Q: The target is UPF0250 protein CMD83_07150, from a Gammaproteobacteria bacterium.

Target sequence: MADDEAPRIEFPCDYPIKVIGDAVPDFLEQVVAIVRTYDDSLTAERITERDSRKGNYRSVTMRVHVLSEAQLQPMFNELKAISAVRMVL

Starting minibinder: EKRLRFLELNYFSLSEKTEFPDFDAFKDFLRVAFGDAEFTLTYDSEDDTAEVIVRDKNSRRIMMVLSARFNDNGRIRLEALEYVERKR

Modelled complex:
């Protein structure tokens, strides 16, 4: 089977996840609470938070220790269920 | 081999909170979501929709394609998000 289009992601790995939504005060806390149920080693050094230029939106970028591909969809479903969240990448 | 890692499939997900009050808010959202990426917007006046192509600034490959609709009163609804595999 010849597959030279893309490398396969090998799990476990540090998987980049970005969560974007309304810039509410507890945005980071809400996101991190969910992610830590999947990666209890998540620390501040693996988290970056940015506000949009006009201040209405916020993003949280994380390097998450993901044990298997099967964890991604449930985690994304929980993240997008946060009322302030608009997109998970 | 490092270049091929850009072709990894990413999980993308939109919440049900898909409306923006105007085009400036929509652009502000895109900038915080995609950072340094380049955007190409193609507007179709017949059905008031737009396609937004998001490209990686360094490699120029398409990262994502977004579909949006311009509703009455100037509001914008982000209707679809898909990922795009890199081509060779």
């Amino acid at each position: 089977m010849a597959d030279d289009e893309a490398p396969r992601i090998e799990f476990p790995c540090d998987y980049p996840i970005k969560v974007i939504g309304d810039a509410v005060p507890d945005f980071l806390e809400q996101v991190v609470a969910i992610v830590r149920t999947y990666d209890d080693s998540l620390t501040a050094e693996r988290i970056t938070e940015r506000d949009s230029r006009k201040g209405n939106y916020r993003s949280v970028t994380m390097r998450v220790h993901v044990l298997s591909e099967a964890q991604l969809q449930p985690m994304f479903n929980e993240l997008k269920a946060i009322s302030a969240v608009r997109m998970v990448l | 081999e490092k270049r091929l890692r850009f072709l990894e499939l990413n999980y993308f997900s939109l919440s049900e909170k898909t409306e923006f009050p105007d085009f400036d808010a929509f652009k502000d959202f895109l900038r915080v979501a995609f950072g340094d990426a380049e955007f190409t917007l193609t507007y179709d006046s017949e059905d008031d929709t737009a396609e937004v192509i998001v490209r990686d600034k360094n490699s120029r490959r398409i990262m994502m394609v977004l579909s949006a609709r311009f509703n009455d009163n100037g509001r914008i609804r982000l209707e679809a998000l898909e990922y795009v595999e890199r081509k060779r």

A: All structures and outcomes here are computed rather than measured, with each effect coming from a comparison of predicted interfaces.

Q: The first variant swaps aspartate 24 to glutamine, in the binder's second helix. What happens?

A: The swap is predicted to be neutral. Asp24 forms a salt bridge with target Lys54, whereas uncharged glutamine finds no lasting partner. That bridge appears dispensable, and the starting design remains the template.

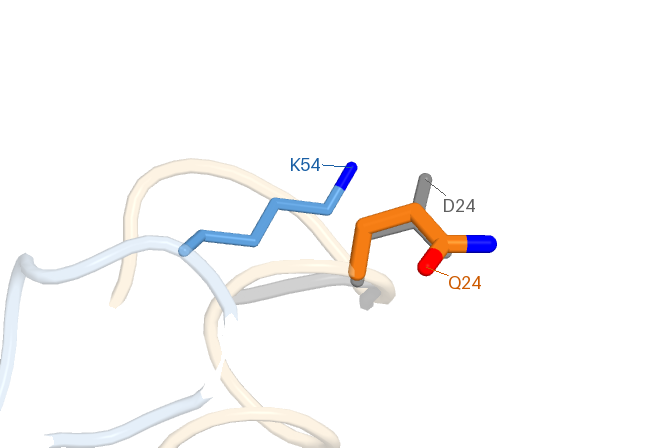
Aspartate 24 to glutamine beside target Lys54, with the old side chain gray, the new one orange and target residues blue. Throughout, dashed lines are the polar contacts of just the one model drawn; the text goes by what most predictions agree on, which may be fewer bonds.

Q: What about phenylalanine 12 to alanine, in the binder loop after the first helix?

A: This is predicted to be beneficial. Alanine still touches target Leu89, as the ring does, and binder Phe34 gains contact with target Met87. A smaller side chain may let the neighbouring hydrophobic surfaces settle together. The variant becomes the template.

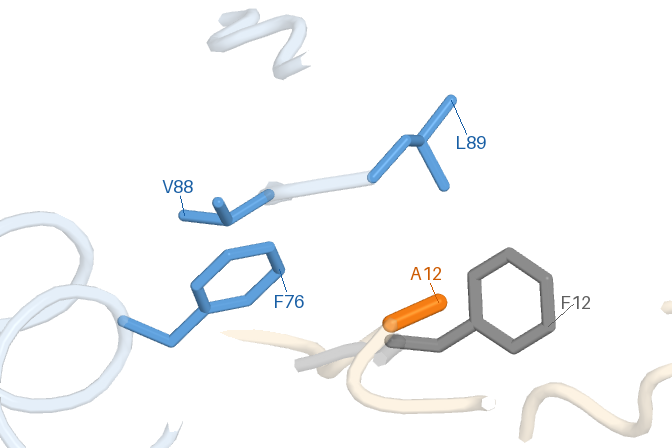
Phenylalanine 12 to alanine, with target Phe76, Val88 and Leu89.

Q: And phenylalanine 6 to glutamate in the first helix, with phenylalanine 29 to leucine in the second?

A: The predicted effect is neutral, so neither is kept. Position 6 has no stable target contact either way. Leu29 retains target Ile20, Tyr57 and Arg86 but loses Met87. Binder Phe34 and Met64 also lose hydrophobic contacts, perhaps offset by new ones from binder Lys2, including a salt bridge to target Glu69.

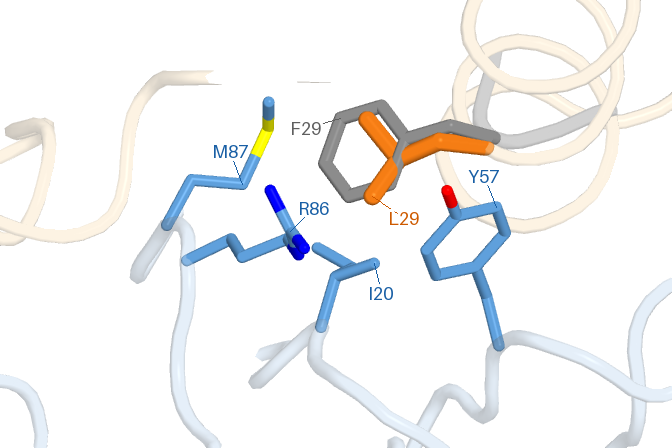
Phenylalanine 29 to leucine, with target Ile20, Tyr57, Arg86 and Met87.

Q: What does arginine 3 to aspartate do in the first helix?

A: Reversing this charge is predicted to be neutral, leaving the template unchanged. Arg3 only grazes target Asp3 and Asp4, and aspartate makes no lasting contact, so there seems little to lose.

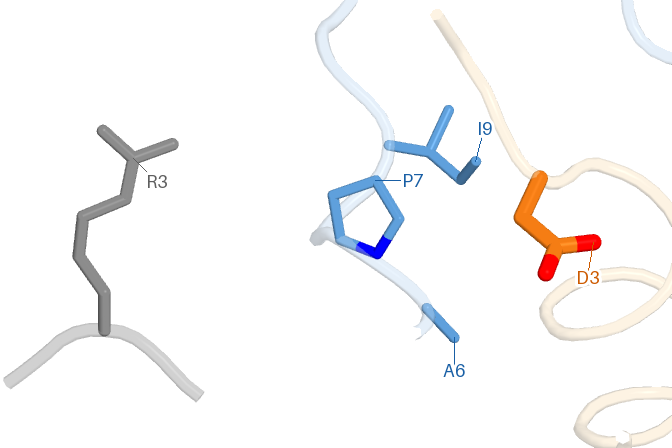
Arginine 3 to aspartate near target Ala6, Pro7 and Ile9, with the old binder laid onto the new pose.

Q: How about leucine 7 to lysine with lysine 17 to serine, both in the loop?

A: Together they are predicted to be neutral and are not adopted. Neither residue at position 7 holds onto the target. Lys17 forms a salt bridge with target Asp22 but also lies against the similarly charged Arg86, while Ser17 hydrogen-bonds to that arginine through its backbone. Losing an attraction and a repulsion together may even out.

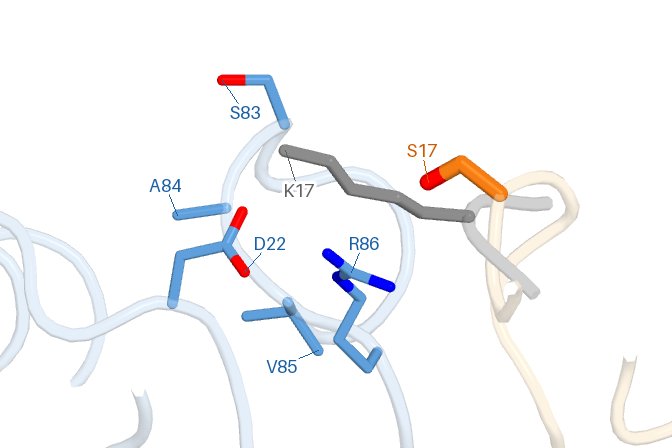
Lysine 17 to serine, with target Asp22, Val85 and Arg86.

Q: What comes of arginine 5 to glutamine, in the first helix, plus phenylalanine 29 to methionine?

A: The prediction is neutral, and the template stays. Position 5 remains uninvolved. Met29 keeps target Ile20, Tyr57 and Met87 while giving up Arg86, and binder Val32 gains a backbone hydrogen bond to target Ser59. With the leucine result, this suggests that position 29 accepts sizeable hydrophobic side chains without needing a ring.

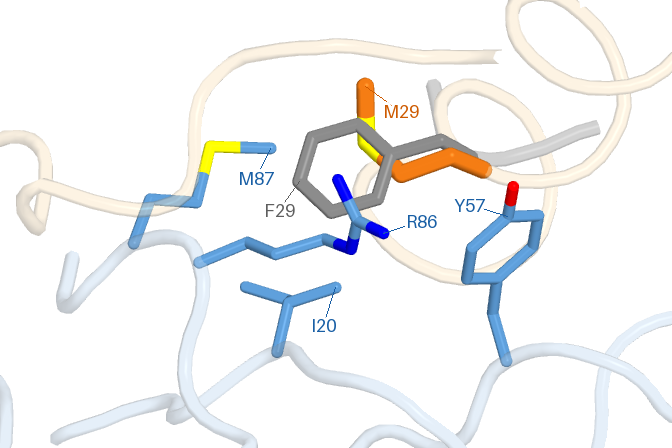
Phenylalanine 29 to methionine, with target Ile20, Tyr57, Arg86 and Met87.

Q: And leucine 14 to alanine, in the loop?

A: That swap is predicted to be deleterious and is dropped. Leucine rests against target Met87, which alanine hardly reaches. Binder Ser15 also loses its hydrogen bond to the backbone of target Val85, and binder Lys17 its salt bridge. Leucine's hydrophobic bulk probably helps seat this whole stretch.

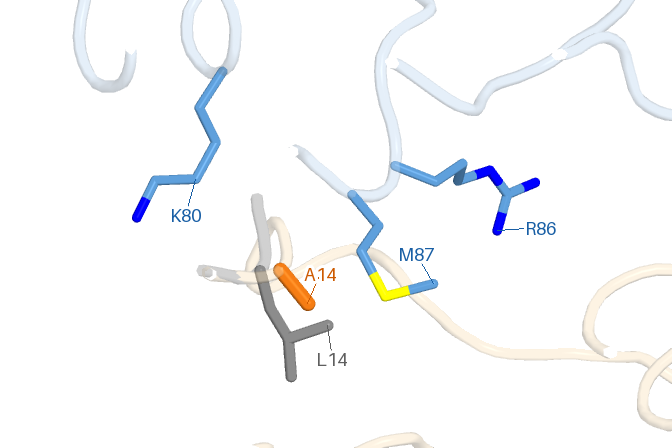
Leucine 14 to alanine, with target Lys80, Arg86 and Met87.

Q: What about serine 13 to glycine in the loop, with aspartate 28 to glutamate in the second helix?

A: The pair is predicted to be beneficial, and both swaps enter the template. Gly13 preserves serine's backbone hydrogen bond with target Val88. Asp28 hydrogen-bonds to target Ser52 and the backbone of Arg53 and Lys54. Glu28 keeps Ser52 and Lys54, lets go of Arg53, and adds the backbone of Gly55 and both backbone and side chain of Asn56. Its longer reach plausibly suits this target loop, though neither swap can be credited alone.

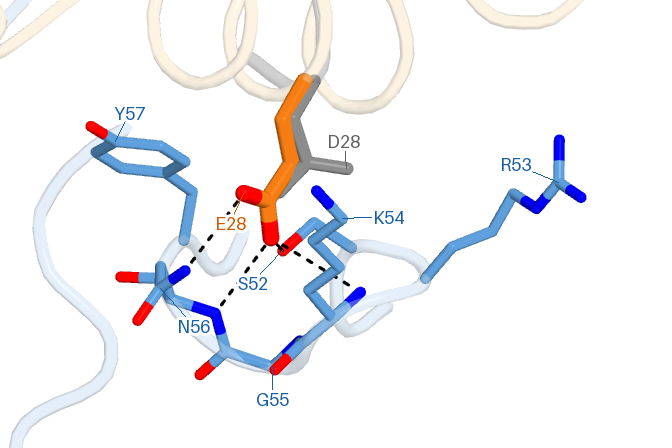
Aspartate 28 to glutamate, with target residues Ser52 through Tyr57.

Q: Next, phenylalanine 20 to glutamine in the loop and valine 32 to tyrosine in the second helix?

A: These are predicted to be strongly deleterious and are discarded. In the template, Phe20 lies against target Tyr57 and Arg86, and Val32 against Asp51, Ser52 and Tyr57. The variant cannot be placed reliably on the target, so its contacts are unknown. Removing one ring, crowding in another, or both could be responsible.

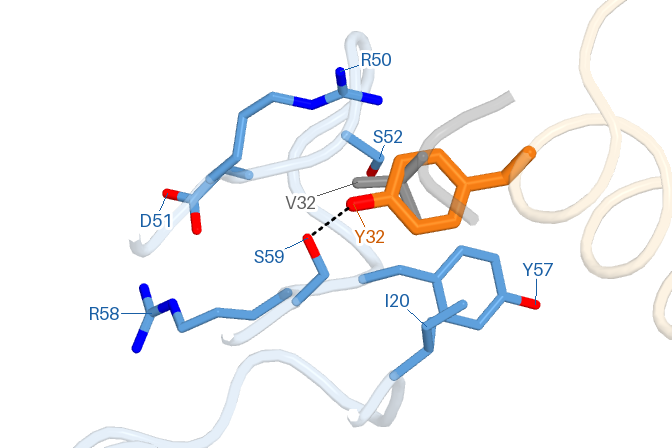
Valine 32 to tyrosine, with target Asp51, Ser52 and Tyr57 among the surrounding residues.

Q: How do tyrosine 11 to histidine and threonine 18 to proline, both in the loop, fare together?

A: A strongly deleterious effect is predicted, so the template holds. Tyr11 hydrogen-bonds to target Glu69 and lies along Leu72, Gln73 and Phe76. Histidine keeps that helical patch and bonds to Gln73, but loses Glu69. Pro18 presses against target Arg86, which threonine only brushes, while binder Lys17 loses its contacts with target Asp22 and Arg86. Either swap could contribute.

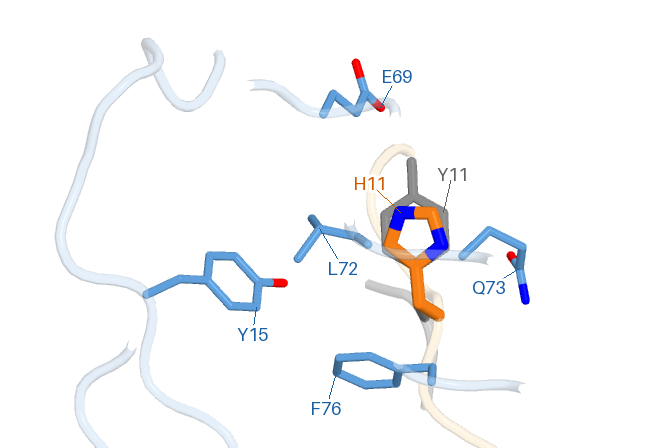
Tyrosine 11 to histidine, with target Glu69, Leu72, Gln73 and Phe76.

Q: What if threonine 18 to proline comes with serine 15 to alanine, in the same loop?

A: This combination is predicted to be deleterious and is set aside. Ala15 keeps the backbone pairing with target Arg86 but lacks the hydroxyl that bonds to the backbone of target Val85. Pro18 again meets Arg86, binder Lys17 again loses its contacts, and the binder shifts position. Proline's rigidity may distort the loop, although its effect is not isolated.

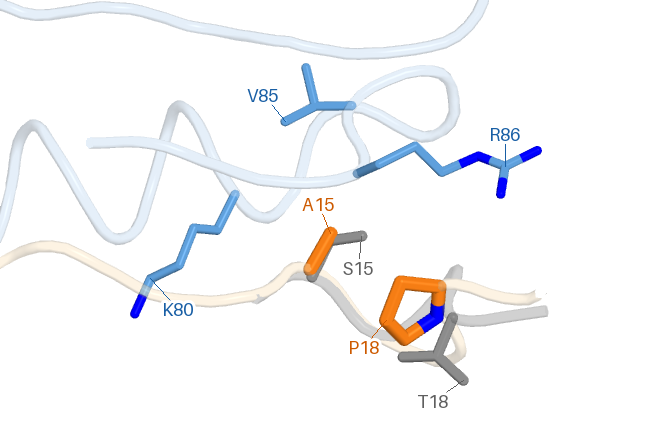
Serine 15 to alanine and threonine 18 to proline, with target Lys80, Val85 and Arg86.

Q: And phenylalanine 20 to tyrosine by itself?

A: It is predicted to be neutral and is not carried forward. Tyrosine sits against target Tyr57 and Arg86 just as phenylalanine does. The shared ring probably does the work, with no evident gain from the hydroxyl.

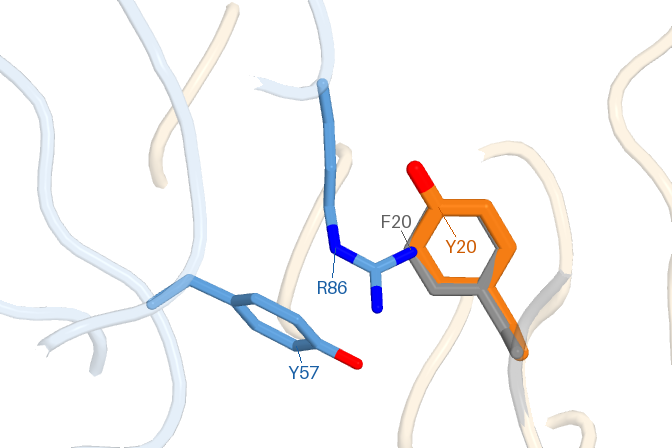
Phenylalanine 20 to tyrosine, with target Tyr57 and Arg86.

Q: What about leucine 14 to proline, with tyrosine 83 to glutamate in the binder's fourth strand?

A: The predicted outcome is deleterious, and neither is retained. Position 83 has no persistent target contact before or after, while Pro14 loses leucine's hold on target Met87. The binder shifts, separating its Ala12 from target Leu89 and breaking the hydrogen bond from its Tyr11 to target Glu69. Given the alanine result, position 14 is the likelier cause.

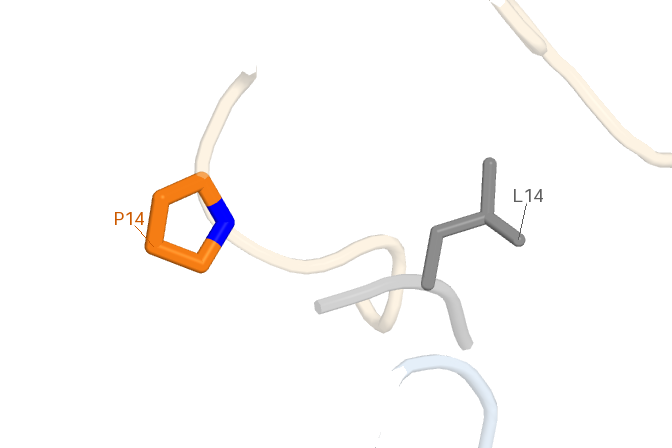
Leucine 14 to proline, with the old binder laid onto the new pose and no target residue near enough to draw.

Q: What does tyrosine 11 to histidine do alone?

A: On its own it is predicted to be deleterious, so tyrosine stays. Histidine still meets target Leu72, Gln73 and Phe76 but is apparently too short to reach Glu69. Binder Lys87 also loses its contacts with target Tyr15, Pro16 and Leu89. The penalty is smaller than with Pro18 present, suggesting that proline adds a cost of its own.

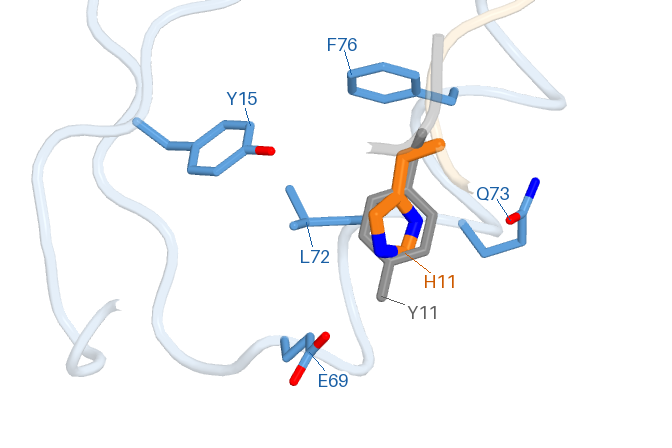
Tyrosine 11 to histidine, with target Tyr15, Glu69, Leu72, Gln73 and Phe76.

Q: And serine 15 to alanine with methionine 64 to glutamine, in the third strand?

A: Here the prediction is neutral, and the template is unchanged. Ala15 again trades the hydrogen bond to target Val85 for simple contact, while keeping the backbone pairing with Arg86. Polar Gln64 only skims target Leu89, which methionine rests against. Neither loss seems important, pointing further to Pro18 as the trouble in the earlier Ala15 variant.

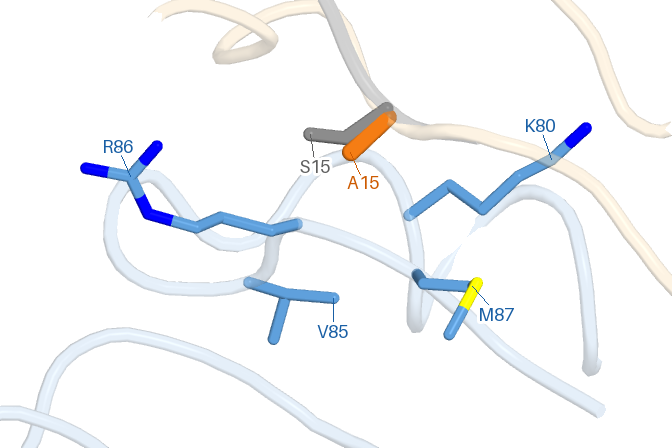
Serine 15 to alanine, with target Lys80, Val85, Arg86 and Met87.

Q: How does alanine 33 to leucine, in the second helix, turn out?

A: It is predicted to be deleterious, and alanine remains. Both residues touch target Ile20 and hydrogen-bond through their backbone to Lys18. Leucine also reaches target Met87 and Leu89, but binder Phe34 loses those same partners. The extra bulk seems to displace a useful neighbour.

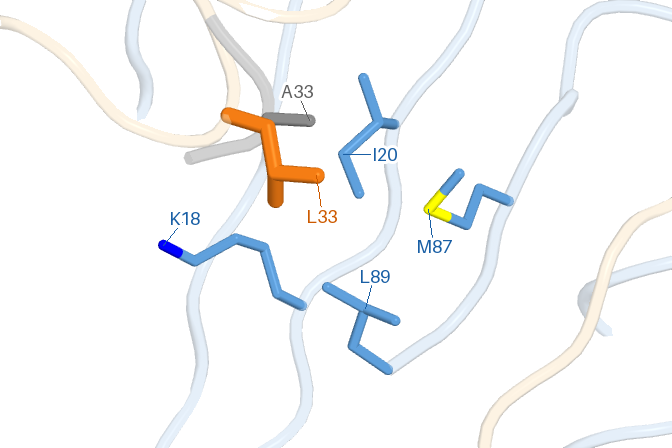
Alanine 33 to leucine, with target Lys18, Ile20, Met87 and Leu89.

Q: What about glutamate 28 to tyrosine?

A: The swap is predicted to be severely deleterious and is not kept. Glutamate hydrogen-bonds along the target loop from Ser52 to Asn56, whereas the tyrosine variant has no dependable placement from which to read contacts. A bulky, uncharged ring probably cannot replace a carboxylate that accepts hydrogen bonds from several directions.

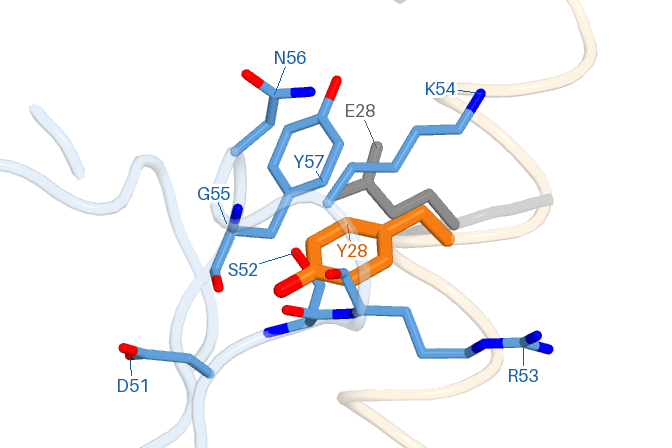
Glutamate 28 to tyrosine near target Asp51 through Tyr57, with the variant laid onto the earlier design's pose.

Q: And alanine 12 to arginine, in the loop?

A: A deleterious effect is predicted, so the template stands. Arginine keeps alanine's contact with target Leu89, adds Phe76 and hydrogen-bonds to Tyr15, but binder Lys87 loses its hold on target Tyr15 and Pro16. Since alanine also outperforms phenylalanine, this position appears to favor a small side chain.

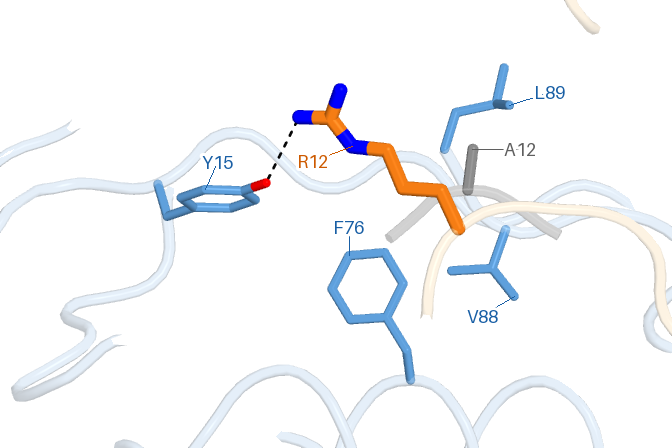
Alanine 12 to arginine, with target Tyr15, Phe76, Val88 and Leu89.

Q: Which design comes out best overall?

A: The one carrying phenylalanine 12 to alanine, serine 13 to glycine and aspartate 28 to glutamate. Its predicted interface is confident and far better than that of the starting design.

Its sequence is: EKRLRFLELNYAGLSEKTEFPDFDAFKEFLRVAFGDAEFTLTYDSEDDTAEVIVRDKNSRRIMMVLSARFNDNGRIRLEALEYVERKR

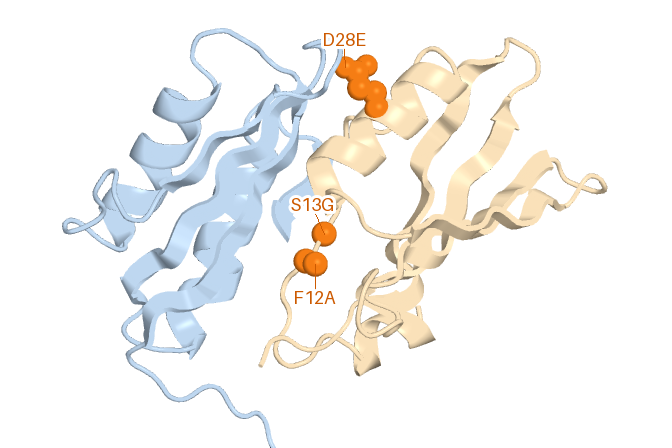
The whole final complex, with the target pale blue, the binder pale orange and side chains that differ from the start as orange spheres.

Q: What does this target want from a binder?

A: The predictions favor a loop whose backbone, at binder positions 13 and 15, pairs with target Val88 and Arg86. Around that pairing, they favor tyrosine at 11 to span target Glu69 and Phe76, a small residue at 12 beside Leu89, and leucine at 14 against Met87. Either phenylalanine or tyrosine serves at 20, against target Tyr57 and Arg86.

In the second helix, they favor a carboxylate at 28 for the target loop from Ser52 to Asn56, with glutamate in the best design alongside binder Gly13. Position 29 suits a sizeable hydrophobic residue against target Ile20, and a small one at 33 leaves room for binder Phe34. The charges at binder positions 3, 17 and 24 appear to matter little.

The predictions argue against bulk at 12 or 33, a shortened side chain at 11 or 14, and tyrosine at 28. On less direct evidence, they also disfavor proline at 14 or 18, and glutamine at 20 combined with tyrosine at 32.